The starting design was a nanobody set against the helices of a DUF4168 domain-containing protein from Flavobacteriaceae.

Target: MTFRTKKFAGFFLFFALTATTLFAQADQAKVTDAELNKFAAVFQQMRMMNQEVQQKMAQVVAEEEMEIQRFNQIHKAQLDPAVEVETTEEEEEAYEEIVAEIEEVQLEFQENIQENVEKSGLTMERYKQIATRLQTDAELQQRLKDTFQK

Starting nanobody: QVQLQESGGGLVQAGGSLRLSCTTSGFPLSVGLSSWFRQAPGEEREFVGEIGSSAGKTRYADSVKGRFTISRDNAKNTFYLQMNSLKTEDTAVYYCARNTFYTLSDVFSNDYDPWGQGTQVTVSS

The two are predicted to dock like this:
Amino acid sequence: MTFRTKKFAGFFLFFALTATTLFAQADQAKVTDAELNKFAAVFQQMRMMNQEVQQKMAQVVAEEEMEIQRFNQIHKAQLDPAVEVETTEEEEEAYEEIVAEIEEVQLEFQENIQENVEKSGLTMERYKQIATRLQTDAELQQRLKDTFQK
Amino acid sequence: QVQLQESGGGLVQAGGSLRLSCTTSGFPLSVGLSSWFRQAPGEEREFVGEIGSSAGKTRYADSVKGRFTISRDNAKNTFYLQMNSLKTEDTAVYYCARNTFYTLSDVFSNDYDPWGQGTQVTVSS
Repeated sequence: MTFRTKKFAGFFLFFALTATTLFAQADQAKVTDAELNKFAAVFQQMRMMNQEVQQKMAQVVAEEEMEIQRFNQIHKAQLDPAVEVETTEEEEEAYEEIVAEIEEVQLEFQENIQENVEKSGLTMERYKQIATRLQTDAELQQRLKDTFQK
Repeated sequence: QVQLQESGGGLVQAGGSLRLSCTTSGFPLSVGLSSWFRQAPGEEREFVGEIGSSAGKTRYADSVKGRFTISRDNAKNTFYLQMNSLKTEDTAVYYCARNTFYTLSDVFSNDYDPWGQGTQVTVSS
């Protein structure tokens, strides 16, 4: 069994871009200025949260004295039985503590994104559609940039 | 390859209880978030609640807090939605879904994949 991960540049792009798979084939309605304003507000909040969370994640891994690459190796073996990794008892304990902290942060993040998108007036599906379009639509990227400069 | 299957839907009277199950295959339940969503006719799919596989922490939509409880049994690769004090507005197709991170760089994906096929819950007055 092959484990596949789509990796995009940076945490920020990673979140926005992973919303794309549901609508990659769909013919999408034009993004209105009103929708783009709502999207921009959510997007800016998510960007700030991602920066805070990246710092928190680095602290969690560093506190357990584990290298990030080593954590990712151990984690991949948890997700894919075809992947083998030898671990020490200390590494297993560190891994379990890191995962528990990550899940807590992940739950908080999911609650915040849900709340912010709902408060914006976008549905989560529409938010994901706009994020998908931004991967390939240079005009929309520019319109978003202009929105941030207002 | 990873599959989710809901069961336990049906017709129930208002004020009653129902327990849904979601059985997973192809991925271990021991890592990631396990979630319930619902969709009423003509509505967008809405979040109901979710549980973490490691620490077992939960979160719920405000509309169901205090009435619904999510639990898991990692050995059976199954997680549950216990629905109590059901109201007619709880009538919907209920879906289970998973949100698993693959590296530290993708922890904050709002990508729920896979999804179950849905089970109907109908609450009659």

Residues are numbered sequentially along each chain, not by an antibody scheme. The binder's CDR2 lay along the target helix from A100 to E111, hydrogen-bonding to E103 through its backbone, while CDR3 brought hydrophobic side chains against target M57, F71 and I102. Every structure and every effect on binding here was a computational judgment, not a measurement. Each mutant was compared with the reference, the best design up to that point.

## G52H/T103L

Binder G52 in CDR2 grazed target E103 and L107, and T103 in CDR3 grazed target N72. Predicted affinity was far lower, and the mutant could not be placed reliably. Histidine may have crowded the helix, but there were no contacts to confirm that.

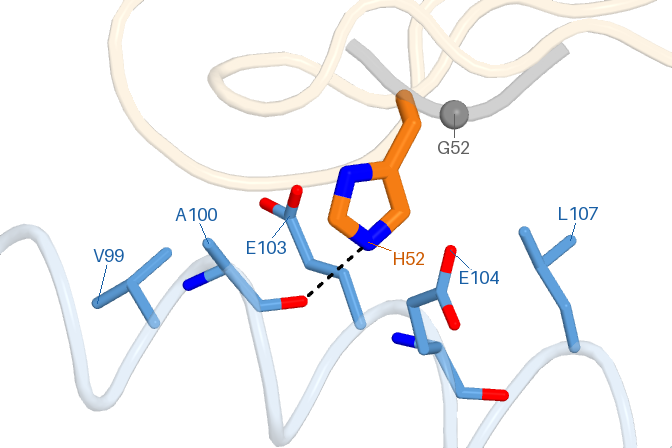
G52H near target E103 and L107, with the old side chain gray, the new one orange and target residues blue. In every panel, a dashed line is a polar contact in that particular model; the description keeps to bonds found in a majority of the models.

## V107I/F108E

In CDR3, V107 touched target M57, I102 and Q106, while F108 lay against target V53, M57, V105 and F109. This pair lowered predicted affinity. The binder moved, I107 met target Q54, and E108 left the hydrophobic patch, which probably suited a charge poorly.

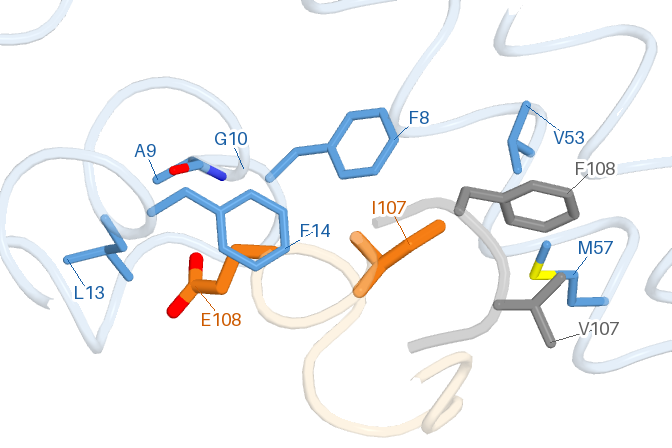
V107I/F108E near target F14, V53 and M57, with the old binder laid onto the new pose.

## A55S

A55 in CDR2 only brushed target E103. With serine, predicted affinity was higher, and the mutant became the reference. S55 touched target A100 and hydrogen-bonded to E103 through both backbone and side chain. A small hydroxyl donor beside the carboxylate likely explained the gain.

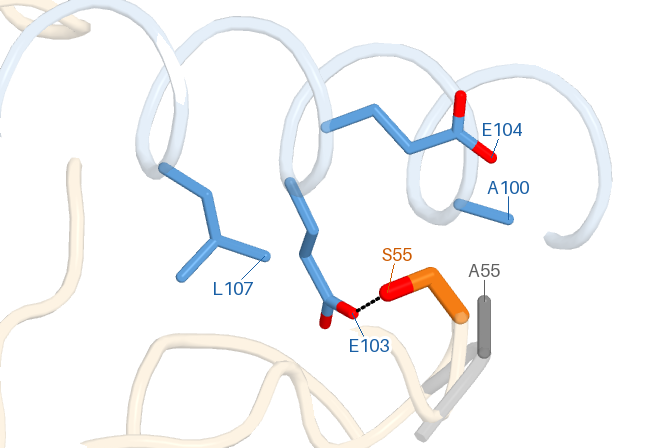
A55S beside target A100 and E103.

## T103I/D111P

Both CDR3 residues had marginal contacts, T103 with target N72 and D111 with target F14 and T18. Predicted affinity came out lower. I103 reached target M57, but in the altered pose binder L104 lost M57, and both L104 and F101 lost target F71. The new contact apparently cost more than it supplied.

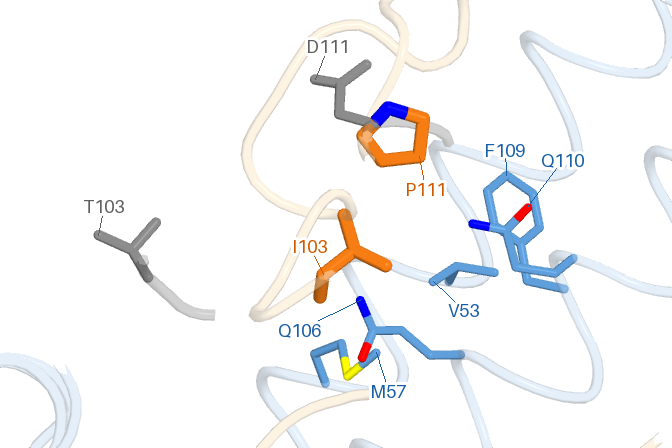
T103I/D111P near target M57 and Q110, with the old binder laid onto the new pose.

## S54G/D111P

S54 in CDR2 touched target A100 and bonded through its backbone to E103, while binder D111 skimmed target F14 and T18. Predicted affinity was essentially unchanged. G54 kept the hydrogen bond, which needs no side chain, and P111 had no lasting partner. This tolerance of proline hinted that isoleucine had caused the previous loss.

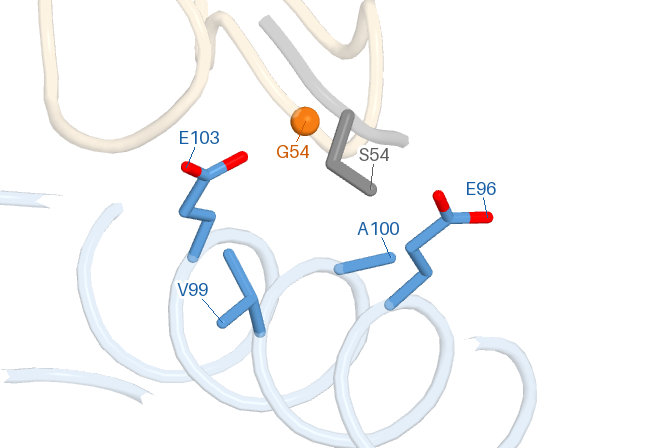
S54G beside target A100 and E103.

## L33M/G52D

L33 in CDR1 rested on target E103, Q106 and L107, and binder G52 lay just within reach of E103 and L107. The mutant had far lower predicted affinity and no dependable pose. Aspartate may have repelled target E103. Both replacements of G52 had now ended alike, suggesting a lack of room, though neither was tested alone.

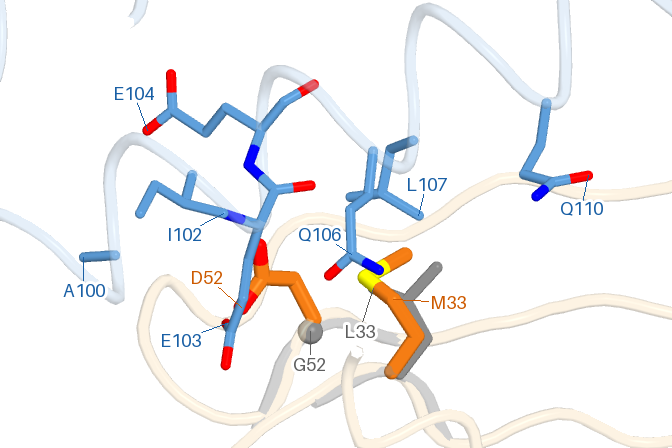
L33M/G52D laid onto the earlier pose, near target E103, Q106 and L107.

## V31A/S54A

V31 in CDR1 touched target V99, and S54 in CDR2 met target A100 and E103. Predicted affinity moved higher, and both edits entered the reference. A31 retained only faint contacts, while A54 added target V99 and kept its backbone bond. Binder L104 also gained a backbone bond to target Q54. Smaller side chains may have let the loops settle, although neither edit was isolated.

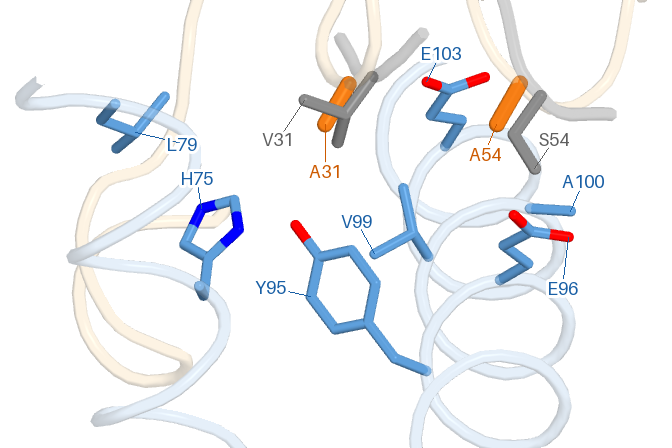
V31A/S54A near target V99, A100 and E103.

## G32S/G56N

G32 in CDR1 made a backbone hydrogen bond to target E103, which G56 in CDR2 approached only loosely. Predicted affinity was much lower. The binder shifted, S32 lost that bond, and N56 found no stable partner. These loops may need glycine's small size or backbone freedom to fit around E103.

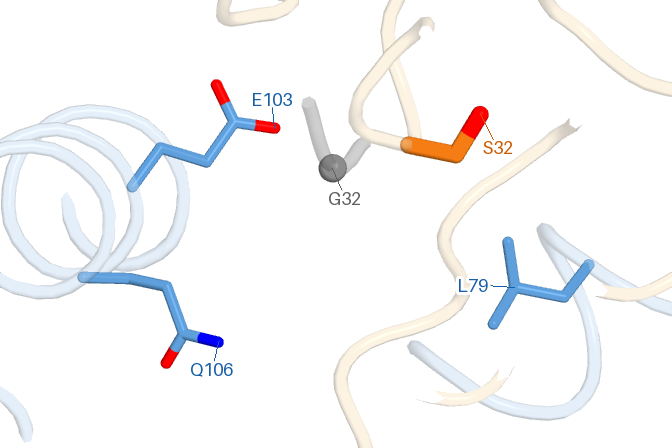
G32S near target L79, E103 and Q106.

## A54S/F108Y

Binder A54 touched target V99, A100 and E103, and F108 sat among target N50, V53, Q54, V105 and F109. Predicted affinity held about level. In a changed pose, S54 kept its bond to E103, while Y108 made no consistent contact. The phenylalanine's packing thus seemed dispensable.

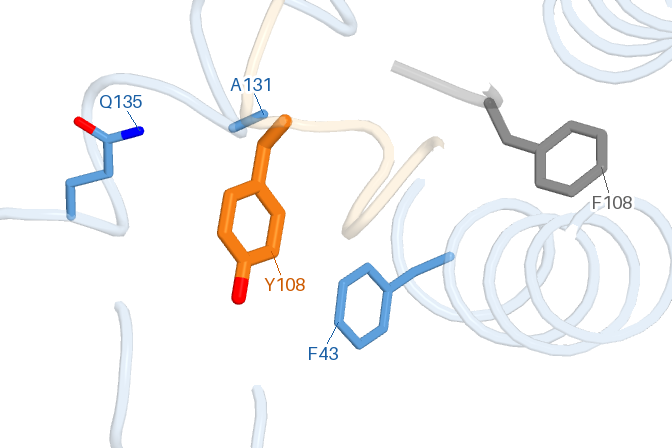
F108Y with target F43, A131 and Q135, the old binder laid onto the new pose.

## T103Q/F108N

In CDR3, T103 lightly met target N72, and F108 occupied the patch around target V53 and F109. There was little change in predicted affinity. The binder repositioned, Q103 settled against N72, and N108 disengaged. New CDR1 contacts, including a hydrogen bond from S30 to target Q78, may have compensated.

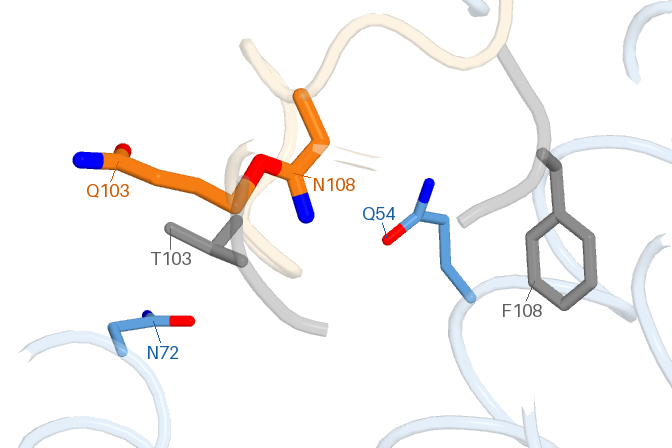
T103Q/F108N with target Q54 and N72, the old binder laid onto the new pose.

## S55L/D106W

S55 in CDR2 hydrogen-bonded to target E103, whereas D106 in CDR3 had no regular partner. Predicted affinity ended up far lower. L55 touched target A100 and E104 but gave up the E103 bonds, and W106 merely brushed target N50 and F109 as the binder moved. Losing the hydroxyl probably contributed.

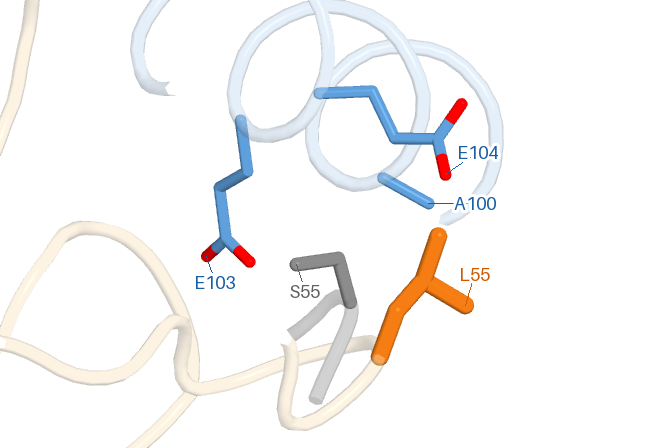
S55L beside target A100, E103 and E104.

## T100V/T103V

In CDR3, T100 leaned on target L79, and T103 still only grazed target N72. The valines gave higher predicted affinity and were carried forward in the reference. V100 kept L79. In a rearranged pose, V103 nestled among target M57, A58, V61 and F71 and bonded through its backbone to N72, while binder L104 gave up F71.

Valine is threonine with a methyl in place of the hydroxyl, which plausibly suited this nonpolar patch. The contacts pointed to position 103, but the edits were not separated.

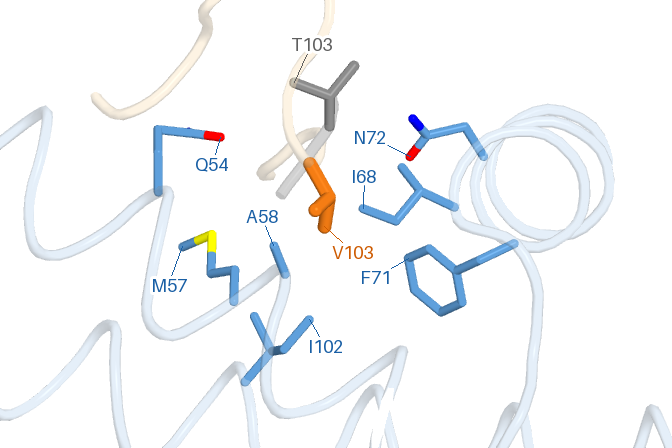
T103V near target M57, A58, F71 and N72, with the old binder laid onto the new pose.

## V103F/N110W

Binder V103 occupied that patch, and N110, also in CDR3, touched target F109. Predicted affinity stayed about the same. The binder shifted, and F103 met target I68 and N72, while W110 spread across target V53, M57, Q106 and F109 and hydrogen-bonded to Q110. Its gains may have offset the loss of valine's packing.

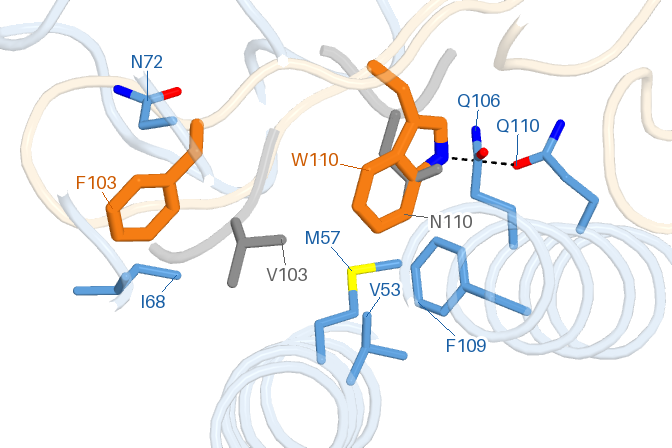
V103F/N110W near target M57, I68, N72 and F109.

## N99Y

N99 in CDR3 bonded through its backbone to target Q106. Tyrosine left predicted affinity roughly where it was. Y99 instead touched and hydrogen-bonded to target Q110, but the binder moved and lost contacts with target V99 and F71, apparently an even trade.

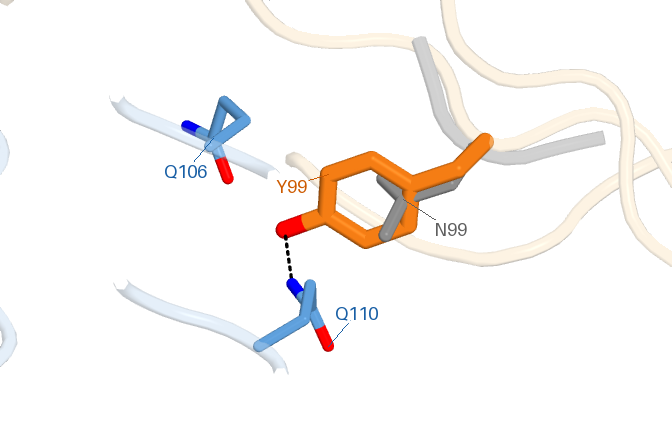
N99Y beside target Q106 and Q110.

## P28V/R59N

P28 in CDR1 touched target P81. R59 in CDR2 stretched along target L107, Q110 and E111 and hydrogen-bonded to Q114. Predicted affinity was lower for this mutant. V28 kept P81 and added a backbone bond with target L79, but N59 scarcely reached the helix. Asparagine was probably too short to replace arginine.

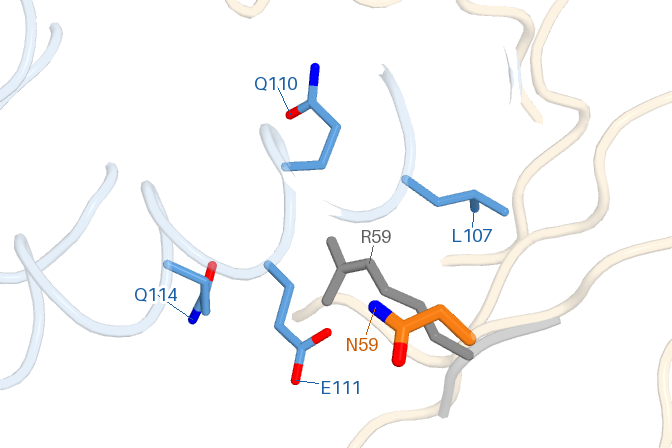
R59N near target L107, Q110, E111 and Q114.

## S55L/F101L

Binder S55 bonded to target E103, and F101 in CDR3 sat among target F71, H75, V99, I102 and Q106. The result was a far lower predicted affinity. In the shifted pose, L55 lost the E103 bonds, as did binder G32, and L101 no longer reached F71, I102 or Q106. This second large drop with S55L again implicated the serine, though losing the ring may also have mattered.

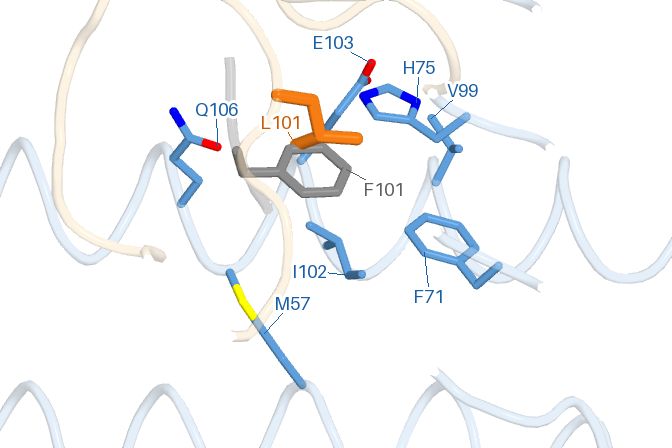
F101L near target F71, H75, V99 and I102.

## R59W/D111Q

Binder R59 ran from target L107 to Q114, and D111 skimmed target T18. Predicted affinity was much lower. W59 covered the same stretch without the hydrogen bond to Q114, and Q111 touched target K7. The binder moved, and its G32 lost the bond to target E103. A rigid, neutral ring may have been a poor substitute for flexible, positive arginine beside target E111.

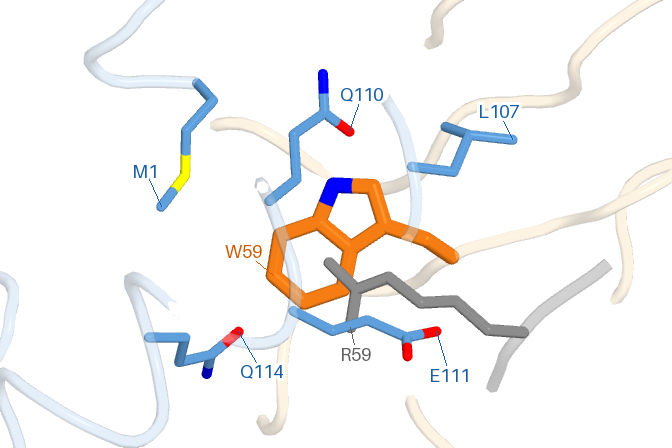
R59W near target L107, Q110, E111 and Q114.

## The final design

The best design carried V31A/S54A/A55S/T100V/T103V. Its interface was confidently modelled, and its predicted affinity was far higher than at the start.

Final nanobody: QVQLQESGGGLVQAGGSLRLSCTTSGFPLSAGLSSWFRQAPGEEREFVGEIGSASGKTRYADSVKGRFTISRDNAKNTFYLQMNSLKTEDTAVYYCARNVFYVLSDVFSNDYDPWGQGTQVTVSS

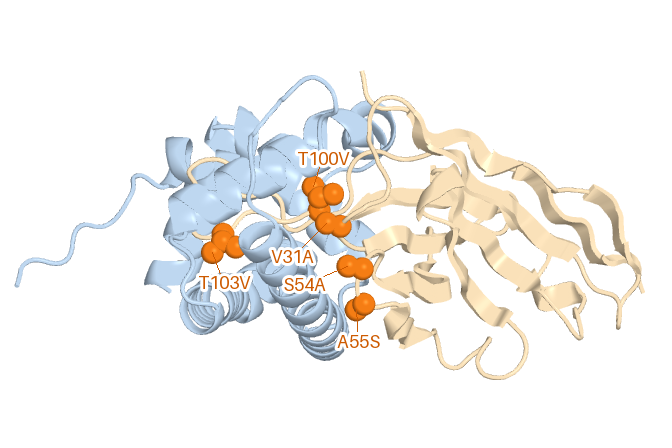
The final complex, with the target pale blue, the binder pale orange and side chains that differ from the start as orange spheres.

## What this target wanted

The predictions favored small binder residues around target E103: backbone hydrogen bonds from positions 32, 53, 54 and 55, and a serine hydroxyl at 55, the only gain traced to a single edit. Alanines suited positions 31 and 54, and a long, positive arginine at 59 suited the stretch around target E111 and Q114. In CDR3, they favored phenylalanine at 101 and compact valines at 100 and 103, facing target L79 and the patch around M57 and F71. Position 108 appeared tolerant of neutral replacements.

They argued against replacing binder glycines 32, 52 and 56, putting leucine at 55, removing R59, or placing isoleucine at 103 or glutamate at 108, although each warning came from paired edits. Extra contacts from bulkier residues were not enough to raise predicted affinity, and often came at the expense of existing ones.